# Tuning a nanobody against a barstar family protein

The target is a barstar family protein from Rhizobium smilacinae.

Target sequence: MLLQDLVNSSGSPFIVQCESGGVSLQKRLQLLGVTAYIVDIGLSRTKYDLFETFRAAMRMPYREIANWDALDEALADLSWLRPNAINIVLAGAAAFSRRDQLSFRALLTLLNVAGEEWARPVTDGEWWDRNAIPFHVYIEREATECLPFAIPALLD

Starting nanobody, numbered sequentially along the chain: QVQLQESGGGLVQAGGSLRLSCATSTHRFSRYYMAWFRQAPGKEREFVAVLNGSDGSTDYANSVKNRFTISRDNAKNTVYLQMNSLKPEDTAVYYCAAKHILFPDDDGDDYSNWGQGTQVTVSS

Predicted complex (target, then binder):
């Protein structure tokens, strides 16, 4: 799938790997006029460092993100960002995966589930109702090498 | 983080009924196991009932089976424990707890979100 088609899609895939190339993903997103959140987990040592990295990078209005369900709730909310589309560049993922692959797999599961949730309109008739929102996470190819499942590749 | 607040406790005669409520900060019940635990003075906290938010299935401790019913009202973001045929042995502080279905705590049975508890006293 081409990047320009992906960023407007409210369906799967929600997580894609970037092929090696001459143009950085960040520049490609900027050229499309798309705001992305750079979440650099390359120096994160534990799942708790990873939670703090997300909190800071996405300006989450909490004192801390203490566990996986707190991160899940925050990623399902994002009201402080008022998003029309959600794009996350997960930098340093290969380094983190080598340190703590179980937490890395948990993170990818959480991010994919978040994408599925944002892809569904909420029509409860309540104040929290919303339309479907495109949700995409971009990871380096090297981070996918030890995964037990395939991650779709972003085309040039 | 999911926040939980129990209510509905009190004094009741043996054989009576009581309904506990657990107000939650989330409308996303499909993501959680919702459970009730209880703790009598001098005893360890024990499991009472659980509701799987994803598929609606329930399970109960043997000591309360057929007397207690866990349920939910999604519109009110509330989980209930209906307690019938109460016995003095049911006297305890009752706690509501939540655990994420997909991301449980690494420590096994540990629920990560707890209410402050509500006292139930069953007089003989």
């Amino acid at each position: 799938m081409l990047l320009q088609d992906l960023v407007n899609s409210s369906g799967s895939p929600f997580i894609v790997q970037c092929e090696s190339g001459g143009v950085s993903l960040q520049k490609r997103l900027q050229l499309l006029g798309v705001t992305a959140y750079i979440v650099d987990i390359g120096l994160s040592r534990t799942k708790y460092d990873l939670f703090e990295t997300f909190r800071a990078a996405m300006r989450m209005p909490y004192r801390e993100i203490a566990n996986w369900d707190a991160l899940d709730e925050a990623l399902a909310d994002l009201s402080w960002l008022r998003p029309n589309a959600i794009n996350i560049v997960l930098a340093g993922a290969a380094a983190f995966s080598r340190r703590d692959q179980l937490s890395f797999r948990a993170l990818l599961t959480l991010l994919n589930v978040a994408g599925e949730e944002w892809a569904r309109p909420v029509t409860d008739g309540e104040w929290w109702d919303r339309n479907a929102i495109p949700f995409h996470v971009y990871i380096e190819r090297e981070a996918t090498e030890c995964l037990p499942f395939a991650i779709p590749a972003l085309l040039d | 983080q999911v926040q939980l607040q129990e209510s509905g406790g009190g004094l009741v005669q043996a054989g009576g009924s009581l309904r506990l409520s657990c107000a939650t900060s989330t409308h996303r019940f499909s993501r959680y196991y919702m459970a009730w635990f209880r703790q009598a003075p001098g005893k360890e906290r024990e499991f009472v009932a659980v509701l799987n938010g994803s598929d609606g299935s329930t399970d109960y401790a043997n000591s309360v089976k057929n007397r207690f019913t866990i349920s939910r009202d999604n519109a009110k973001n509330t989980v209930y424990l209906q307690m019938n045929s109460l016995k003095p042995e049911d006297t305890a502080v009752y706690y509501c707890a939540a655990k994420h279905i997909l991301f449980p705590d690494d420590d096994g049975d540990d629920y990560s979100n707890w209410g402050q508890g509500t006292q139930v006293t069953v007089s003989s």

Nothing here is measured in an assay: all structures and effects on binding are model predictions.

## 1. Y32R and H100N

In simulations, the variant with Y32R in CDR1 and H100N in CDR3 is predicted to bind far more favorably than the starting nanobody. Y32 hydrogen-bonds to the target's E73, whereas R32 forms salt bridges with both D69 and E73. N100 keeps the histidine's hydrogen bond to target D72 and adds one to D69.

A positive charge and a compact hydrogen-bonding amide plausibly suit this acidic helix, though their effects can't be separated. This variant becomes the baseline.

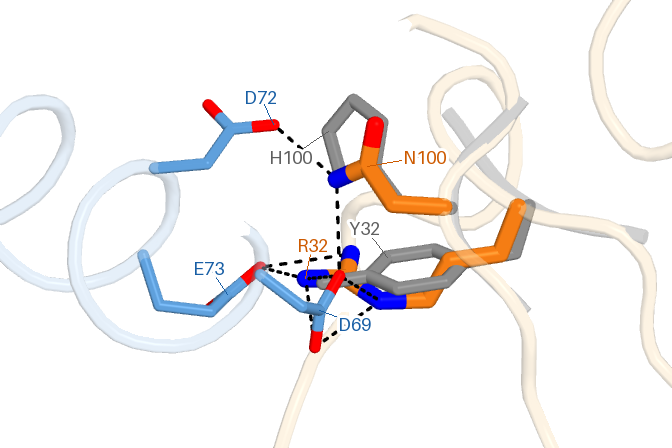
H100N and Y32R beside target D69, D72 and E73, with old side chains in gray, new ones in orange and target residues in blue. Only one of the repeated predictions is pictured each time, with dashes for its possible hydrogen bonds; the text goes by what most predictions agree on, which may be fewer bonds.

## 2. R31G

Judged against the baseline, R31G is predicted to weaken binding sharply. In CDR1, R31 forms salt bridges with the target's D72 and E117 and rests against V113. Glycine has no side chain to do either job and may also loosen the loop. The model finds no reliable placement for this variant, so we keep R31.

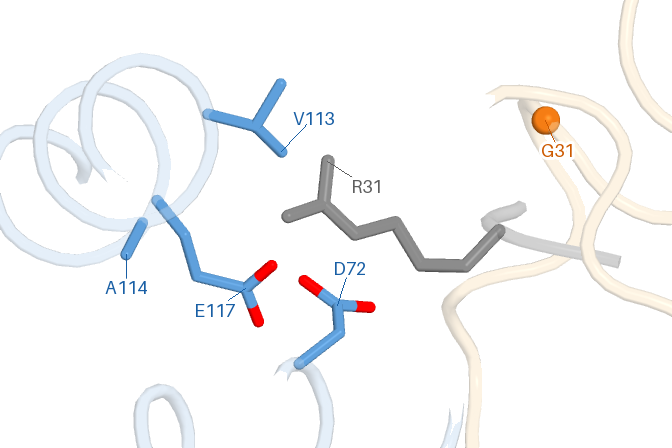
R31G with target D72, V113 and E117.

## 3. F29L, R32Y and S112D

When F29L, R32Y and S112D are modeled together, the complex is destabilized. Y32 hydrogen-bonds to target D69 and E73 where arginine made salt bridges. CDR1 position 29 has no steady contact before or after, and CDR3 position 112 loses its faint touch on target N67 and D69.

The missing positive charge is a likely cause, although it isn't isolated here. The baseline stands.

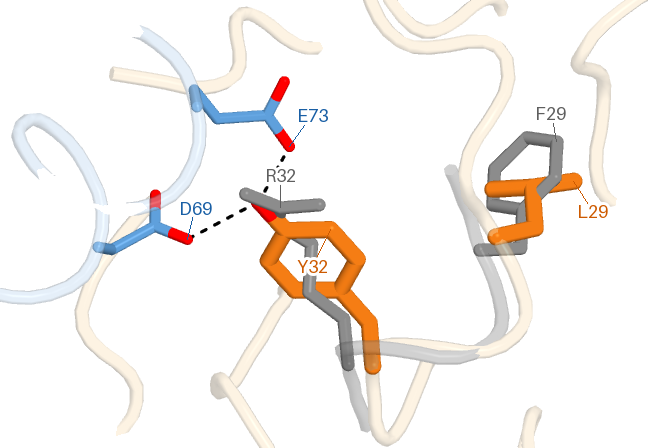
R32Y and F29L with target D69 and E73.

## 4. R28F

With R28F, the binder is expected to fall far short of the baseline. R28 reaches from CDR1 to form salt bridges with the target's D72, E73 and E117, and also lies against A76. Phenylalanine offers no charge to those carboxylates, which probably explains why no trustworthy pose emerges. R28 stays.

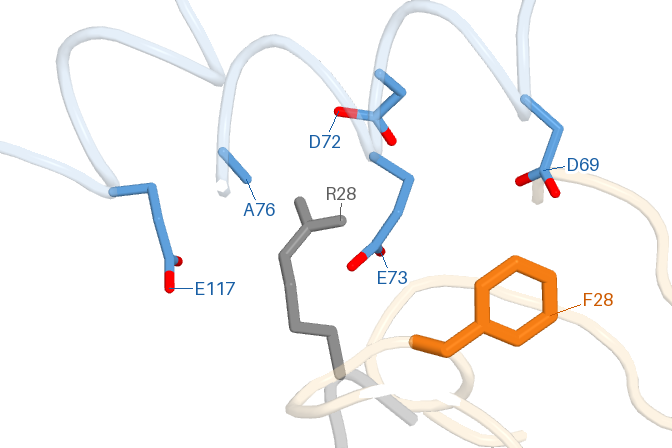
R28F with target D72, E73, A76 and E117.

## 5. R28W, R32H and N100R

The predicted outcome of R28W, R32H and N100R is a much less stable complex. The variant gives up the arginines that pair with target D69, D72, E73 and E117, along with N100's amide, and the model can't place it with confidence. A new arginine at 100 doesn't compensate, suggesting that the location of a charge matters. We keep the baseline.

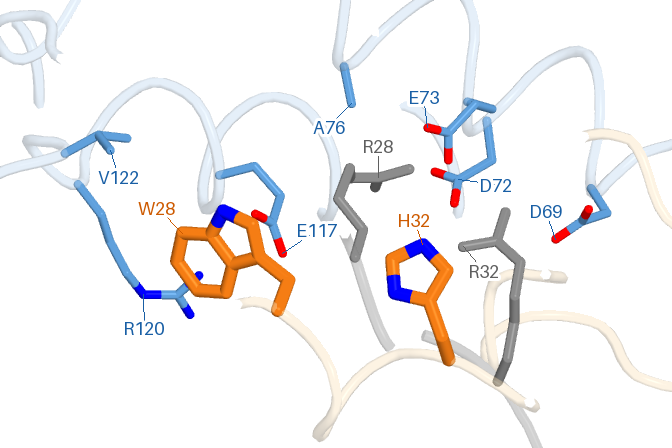
R28W and R32H with target D69, D72, E73 and E117.

## 6. F103Y

In simulations, the F103Y variant is predicted to bind less favorably than the baseline. F103, in CDR3, nestles against the target's W68, A106 and L110. Tyrosine leaves A106, reaches D72 and T109, and hydrogen-bonds to the backbone of L110.

The extra contacts don't pay off, perhaps because this largely hydrophobic patch fits a plain phenyl ring better than a larger, more polar one. F103 stays.

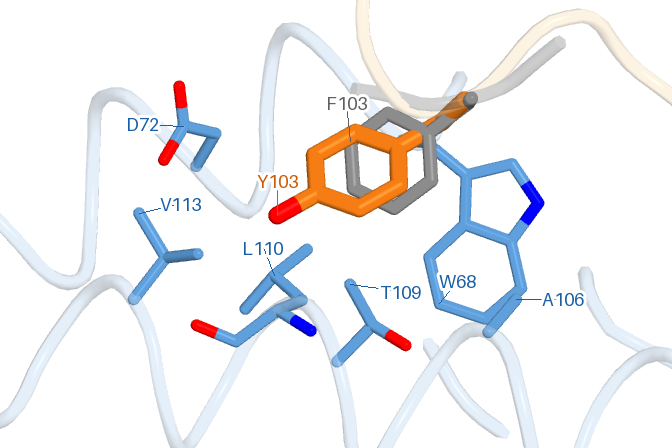
F103Y with target W68, A106, T109 and L110.

## 7. R31Y, R32E and N100Y

Relative to the baseline, R31Y, R32E and N100Y greatly diminish predicted binding. R31's partners are target D72 and E117, and R32's are D69 and E73. Removing both arginines and adding a glutamate likely turns attraction into repulsion, while a bulky ring replaces N100. With no dependable pose, the new contacts are unknown, and the variant is dropped.

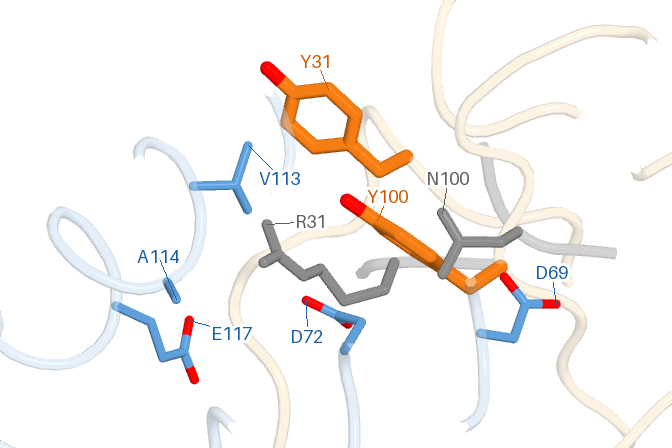
N100Y and R31Y with target D69, D72 and E117.

## 8. H27W, L102Y and N113R

Modeling H27W, L102Y and N113R destabilizes the complex. In CDR1, W27 loses the histidine's contact with target W128. In CDR3, Y102 touches target V113 as leucine did, and R113 turns a hydrogen bond with target D69 into a salt bridge. The binder's R32 also picks up target D72.

Added salt bridges don't guarantee a gain. The lost W128 contact may matter, but no single substitution can be blamed. The baseline holds.

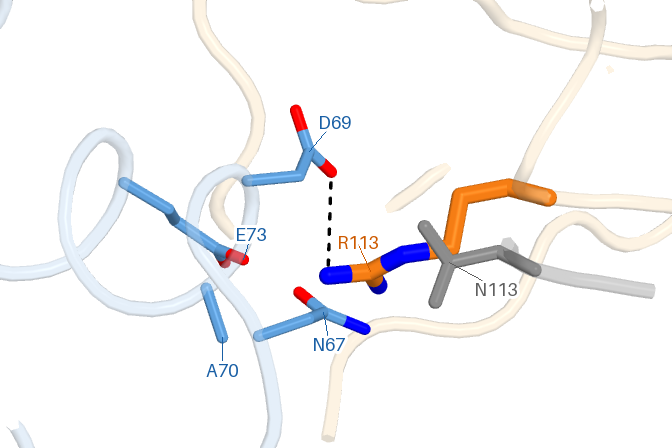
N113R with target N67, D69 and E73.

## 9. F29L

With F29L alone, the binder is expected to outbind the baseline. Neither side chain touches the target steadily, so contacts don't explain the gain. Leucine might help CDR1 settle into a shape that presents its arginines well.

This also suggests that variant 3 suffered from its other substitutions. L29 joins the baseline.

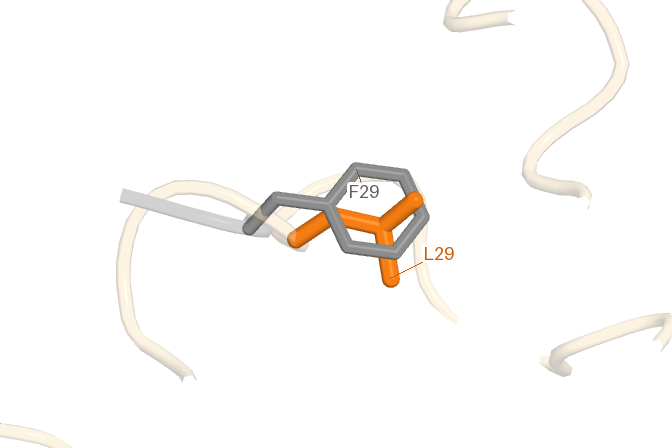
F29L, with no target residue close enough to draw.

## 10. R32Y, N100H and D107P

The computed outcome of R32Y, N100H and D107P is a strongly destabilized complex, with no reliable pose. The first two undo variant 1, giving up the arginine and amide that engage target D69, D72 and E73. D107 only grazes target K47 and Y48, but proline could distort CDR3. Any of these may contribute, and none is kept.

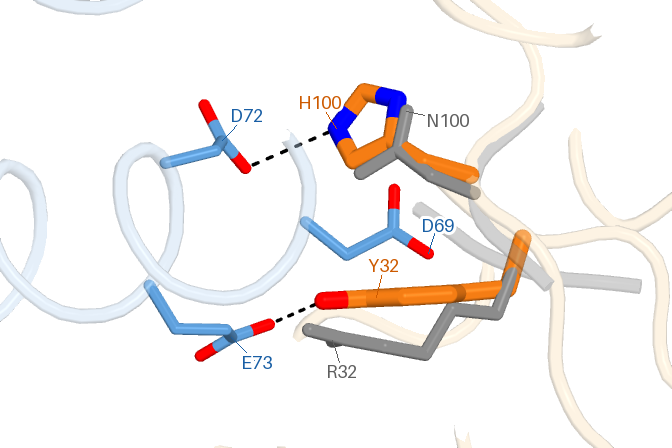
N100H and R32Y with target D69, D72 and E73.

## 11. D107N

In simulations, the D107N variant is predicted to bind more favorably than the baseline. Asparagine gives up the aspartate's marginal contact with target K47 and Y48. Elsewhere, the binder's R31 settles against target D72 and regains a salt bridge to E117.

Shedding a barely used negative charge may help against an acidic surface, though the effect looks indirect. N107 is carried forward.

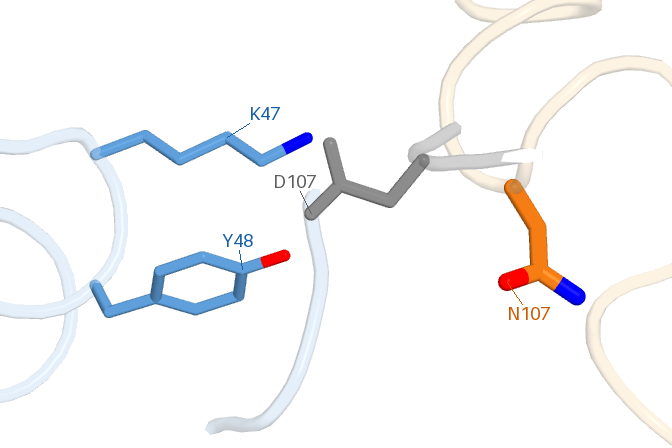
D107N with target K47 and Y48.

## 12. D106S

Judged against the new baseline, D106S reduces predicted binding. In CDR3, D106 forms a salt bridge and a backbone hydrogen bond with the target's K47, and both lies against W68 and hydrogen-bonds to its backbone. Serine holds none of these contacts.

Unlike the one removed from 107, this aspartate has a firm positive partner, which is probably why it earns its place. D106 stays.

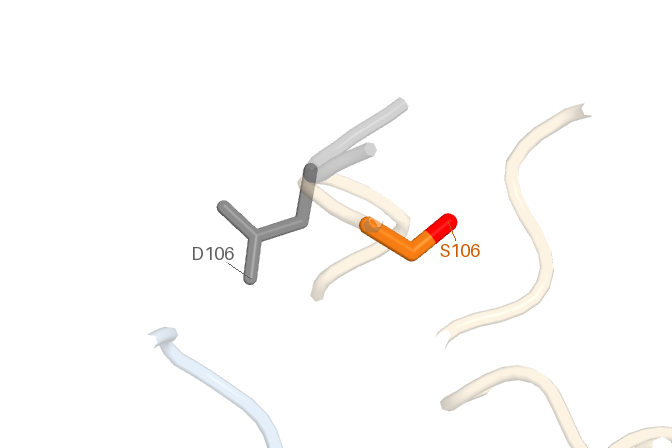
D106S, with the old binder laid onto the new pose and no target residue close enough to draw.

## 13. K99L

When K99L is modeled, the complex is destabilized. This CDR3 position has no steady target contact with either side chain, so the cause is unclear. Lysine may support the loop's shape or add long-range attraction to the acidic site. We keep K99.

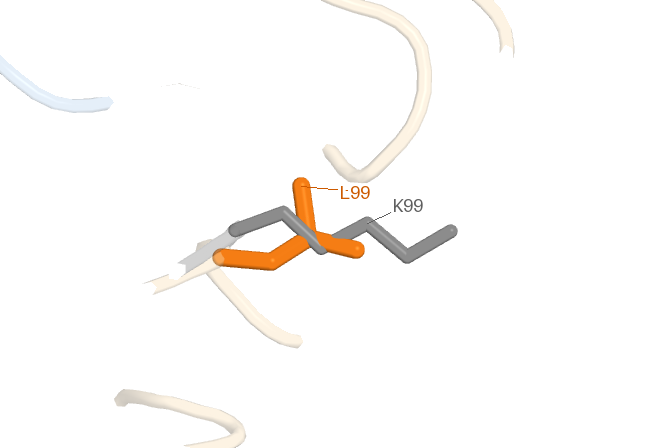
K99L, with no target residue close enough to draw.

## 14. D55S, S112D and N113Y

With D55S, S112D and N113Y, the binder is expected to outperform the baseline. N113 only brushes target D69 in the baseline, while Y113 lies against it and hydrogen-bonds to both N67 and D69. Position 55, in CDR2, makes no steady contact either way. D112 puts a like charge near target D69, and the binder's V2 loses touch with E73.

The tyrosine is the most visible gain, but it isn't tested alone. All three enter the baseline.

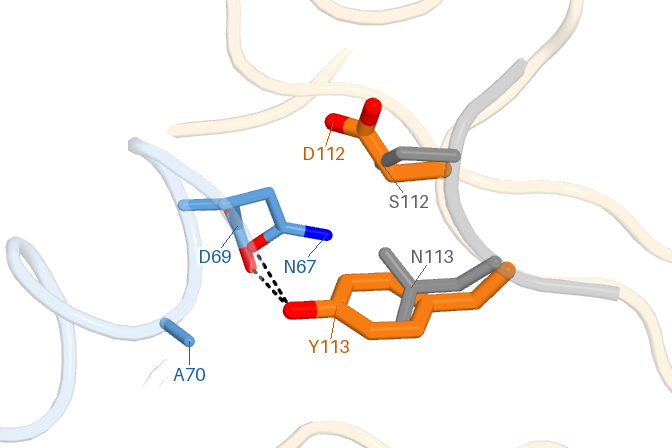
N113Y and S112D with target N67, D69 and A70.

## 15. L102I and F103W

The predicted outcome of L102I and F103W is a large loss of complex stability. I102 shifts from the target's V113 to W68, and W103 keeps W68 and A106 but loses L110. The binder's D106 also lets go of target K47, and H27 of W128.

Both new side chains are hydrophobic, so the trouble is probably shape: a branch near the backbone and a larger ring may displace CDR3. Neither is kept.

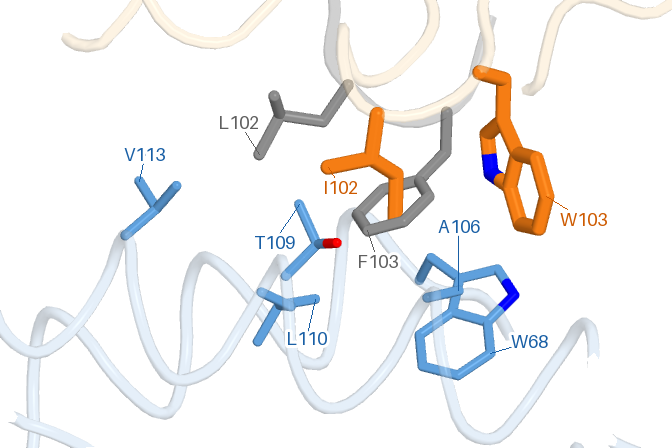
F103W and L102I with target W68, A106, L110 and V113.

## 16. N100Y

In simulations, the N100Y variant is predicted to bind less favorably than the baseline. Tyrosine spreads across target W68, D69 and D72, keeping the hydrogen bond to D72 but losing the one to D69. The binder's D106 loses its hydrogen bonds to target K47 and W68, and H27 leaves W128.

The ring seems to gain local contact at its neighbors' expense. N100 stays.

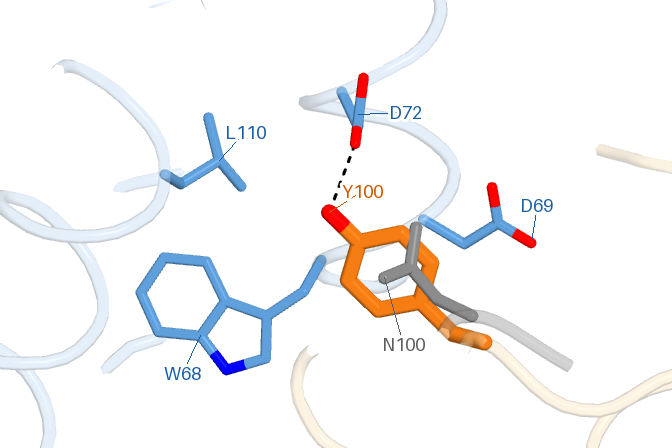
N100Y with target W68, D69 and D72.

## 17. Y113F

Compared with the baseline, Y113F greatly diminishes predicted binding. Phenylalanine still rests on target D69, but without the hydroxyl it can't hydrogen-bond to N67 or D69. The binder's D106 also loses its backbone hydrogen bond to target K47.

Since only the hydroxyl differs, those polar contacts likely account for much of the tyrosine's value. Y113 stays.

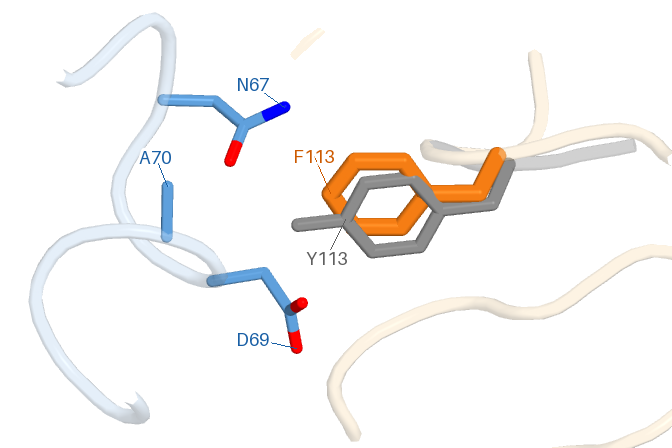
Y113F with target N67, D69 and A70.

## 18. R31K and N100Y

When R31K and N100Y are modeled together, the complex is greatly destabilized. K31 keeps the salt bridges to target D72 and E117 but loses arginine's close fit against D72. Y100 behaves as in variant 16, and the binder's D106 again loses its hydrogen bonds.

The drop is larger than with N100Y alone, suggesting that arginine's broad, flat head offers something beyond charge. The baseline is unchanged.

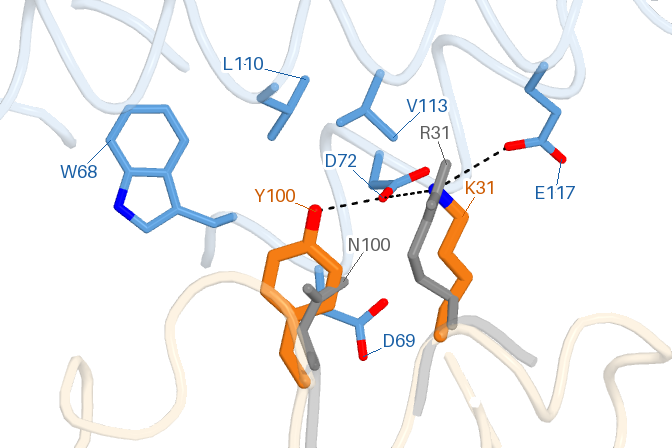
N100Y and R31K with target W68, D69, D72 and E117.

## What this target wants

The best design is variant 14, carrying F29L, Y32R, D55S, H100N, D107N, S112D and N113Y. It is predicted to bind far better than the start, with a confidently modeled interface.

Final sequence: QVQLQESGGGLVQAGGSLRLSCATSTHRLSRRYMAWFRQAPGKEREFVAVLNGSSGSTDYANSVKNRFTISRDNAKNTVYLQMNSLKPEDTAVYYCAAKNILFPDDNGDDYDYWGQGTQVTVSS

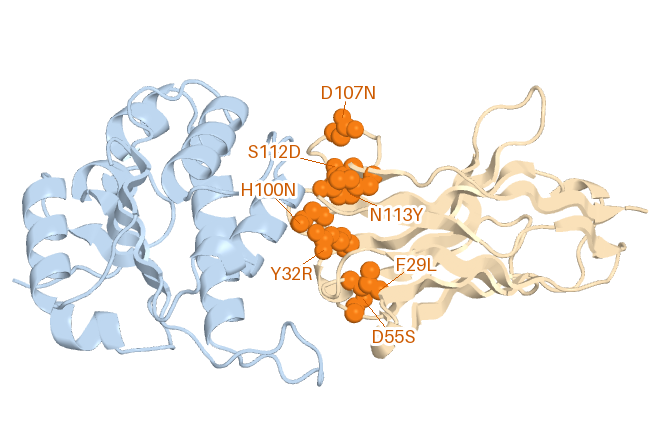
The final complex, with the target in pale blue, the binder in pale orange and side chains that differ from the start as orange spheres.

The predictions favor arginines at binder positions 28, 31 and 32, facing the target's acidic D69, D72, E73 and E117. Around them, they favor a compact amide at 100 and a tyrosine at 113, whose hydroxyl reaches target N67 and D69.

For the hydrophobic patch at target W68, A106, L110 and V113, the preferred binder pair is L102 and F103. The binder's D106 supplies a negative charge for target K47. Without steady contacts of their own, L29, K99 and N107 are favored too.

The models argue against removing the CDR1 arginines, enlarging the side chain at 100 or 103, stripping the hydroxyl from 113, or loosening D106's hold. New contacts that disturb these anchors tend to come with weaker predicted binding.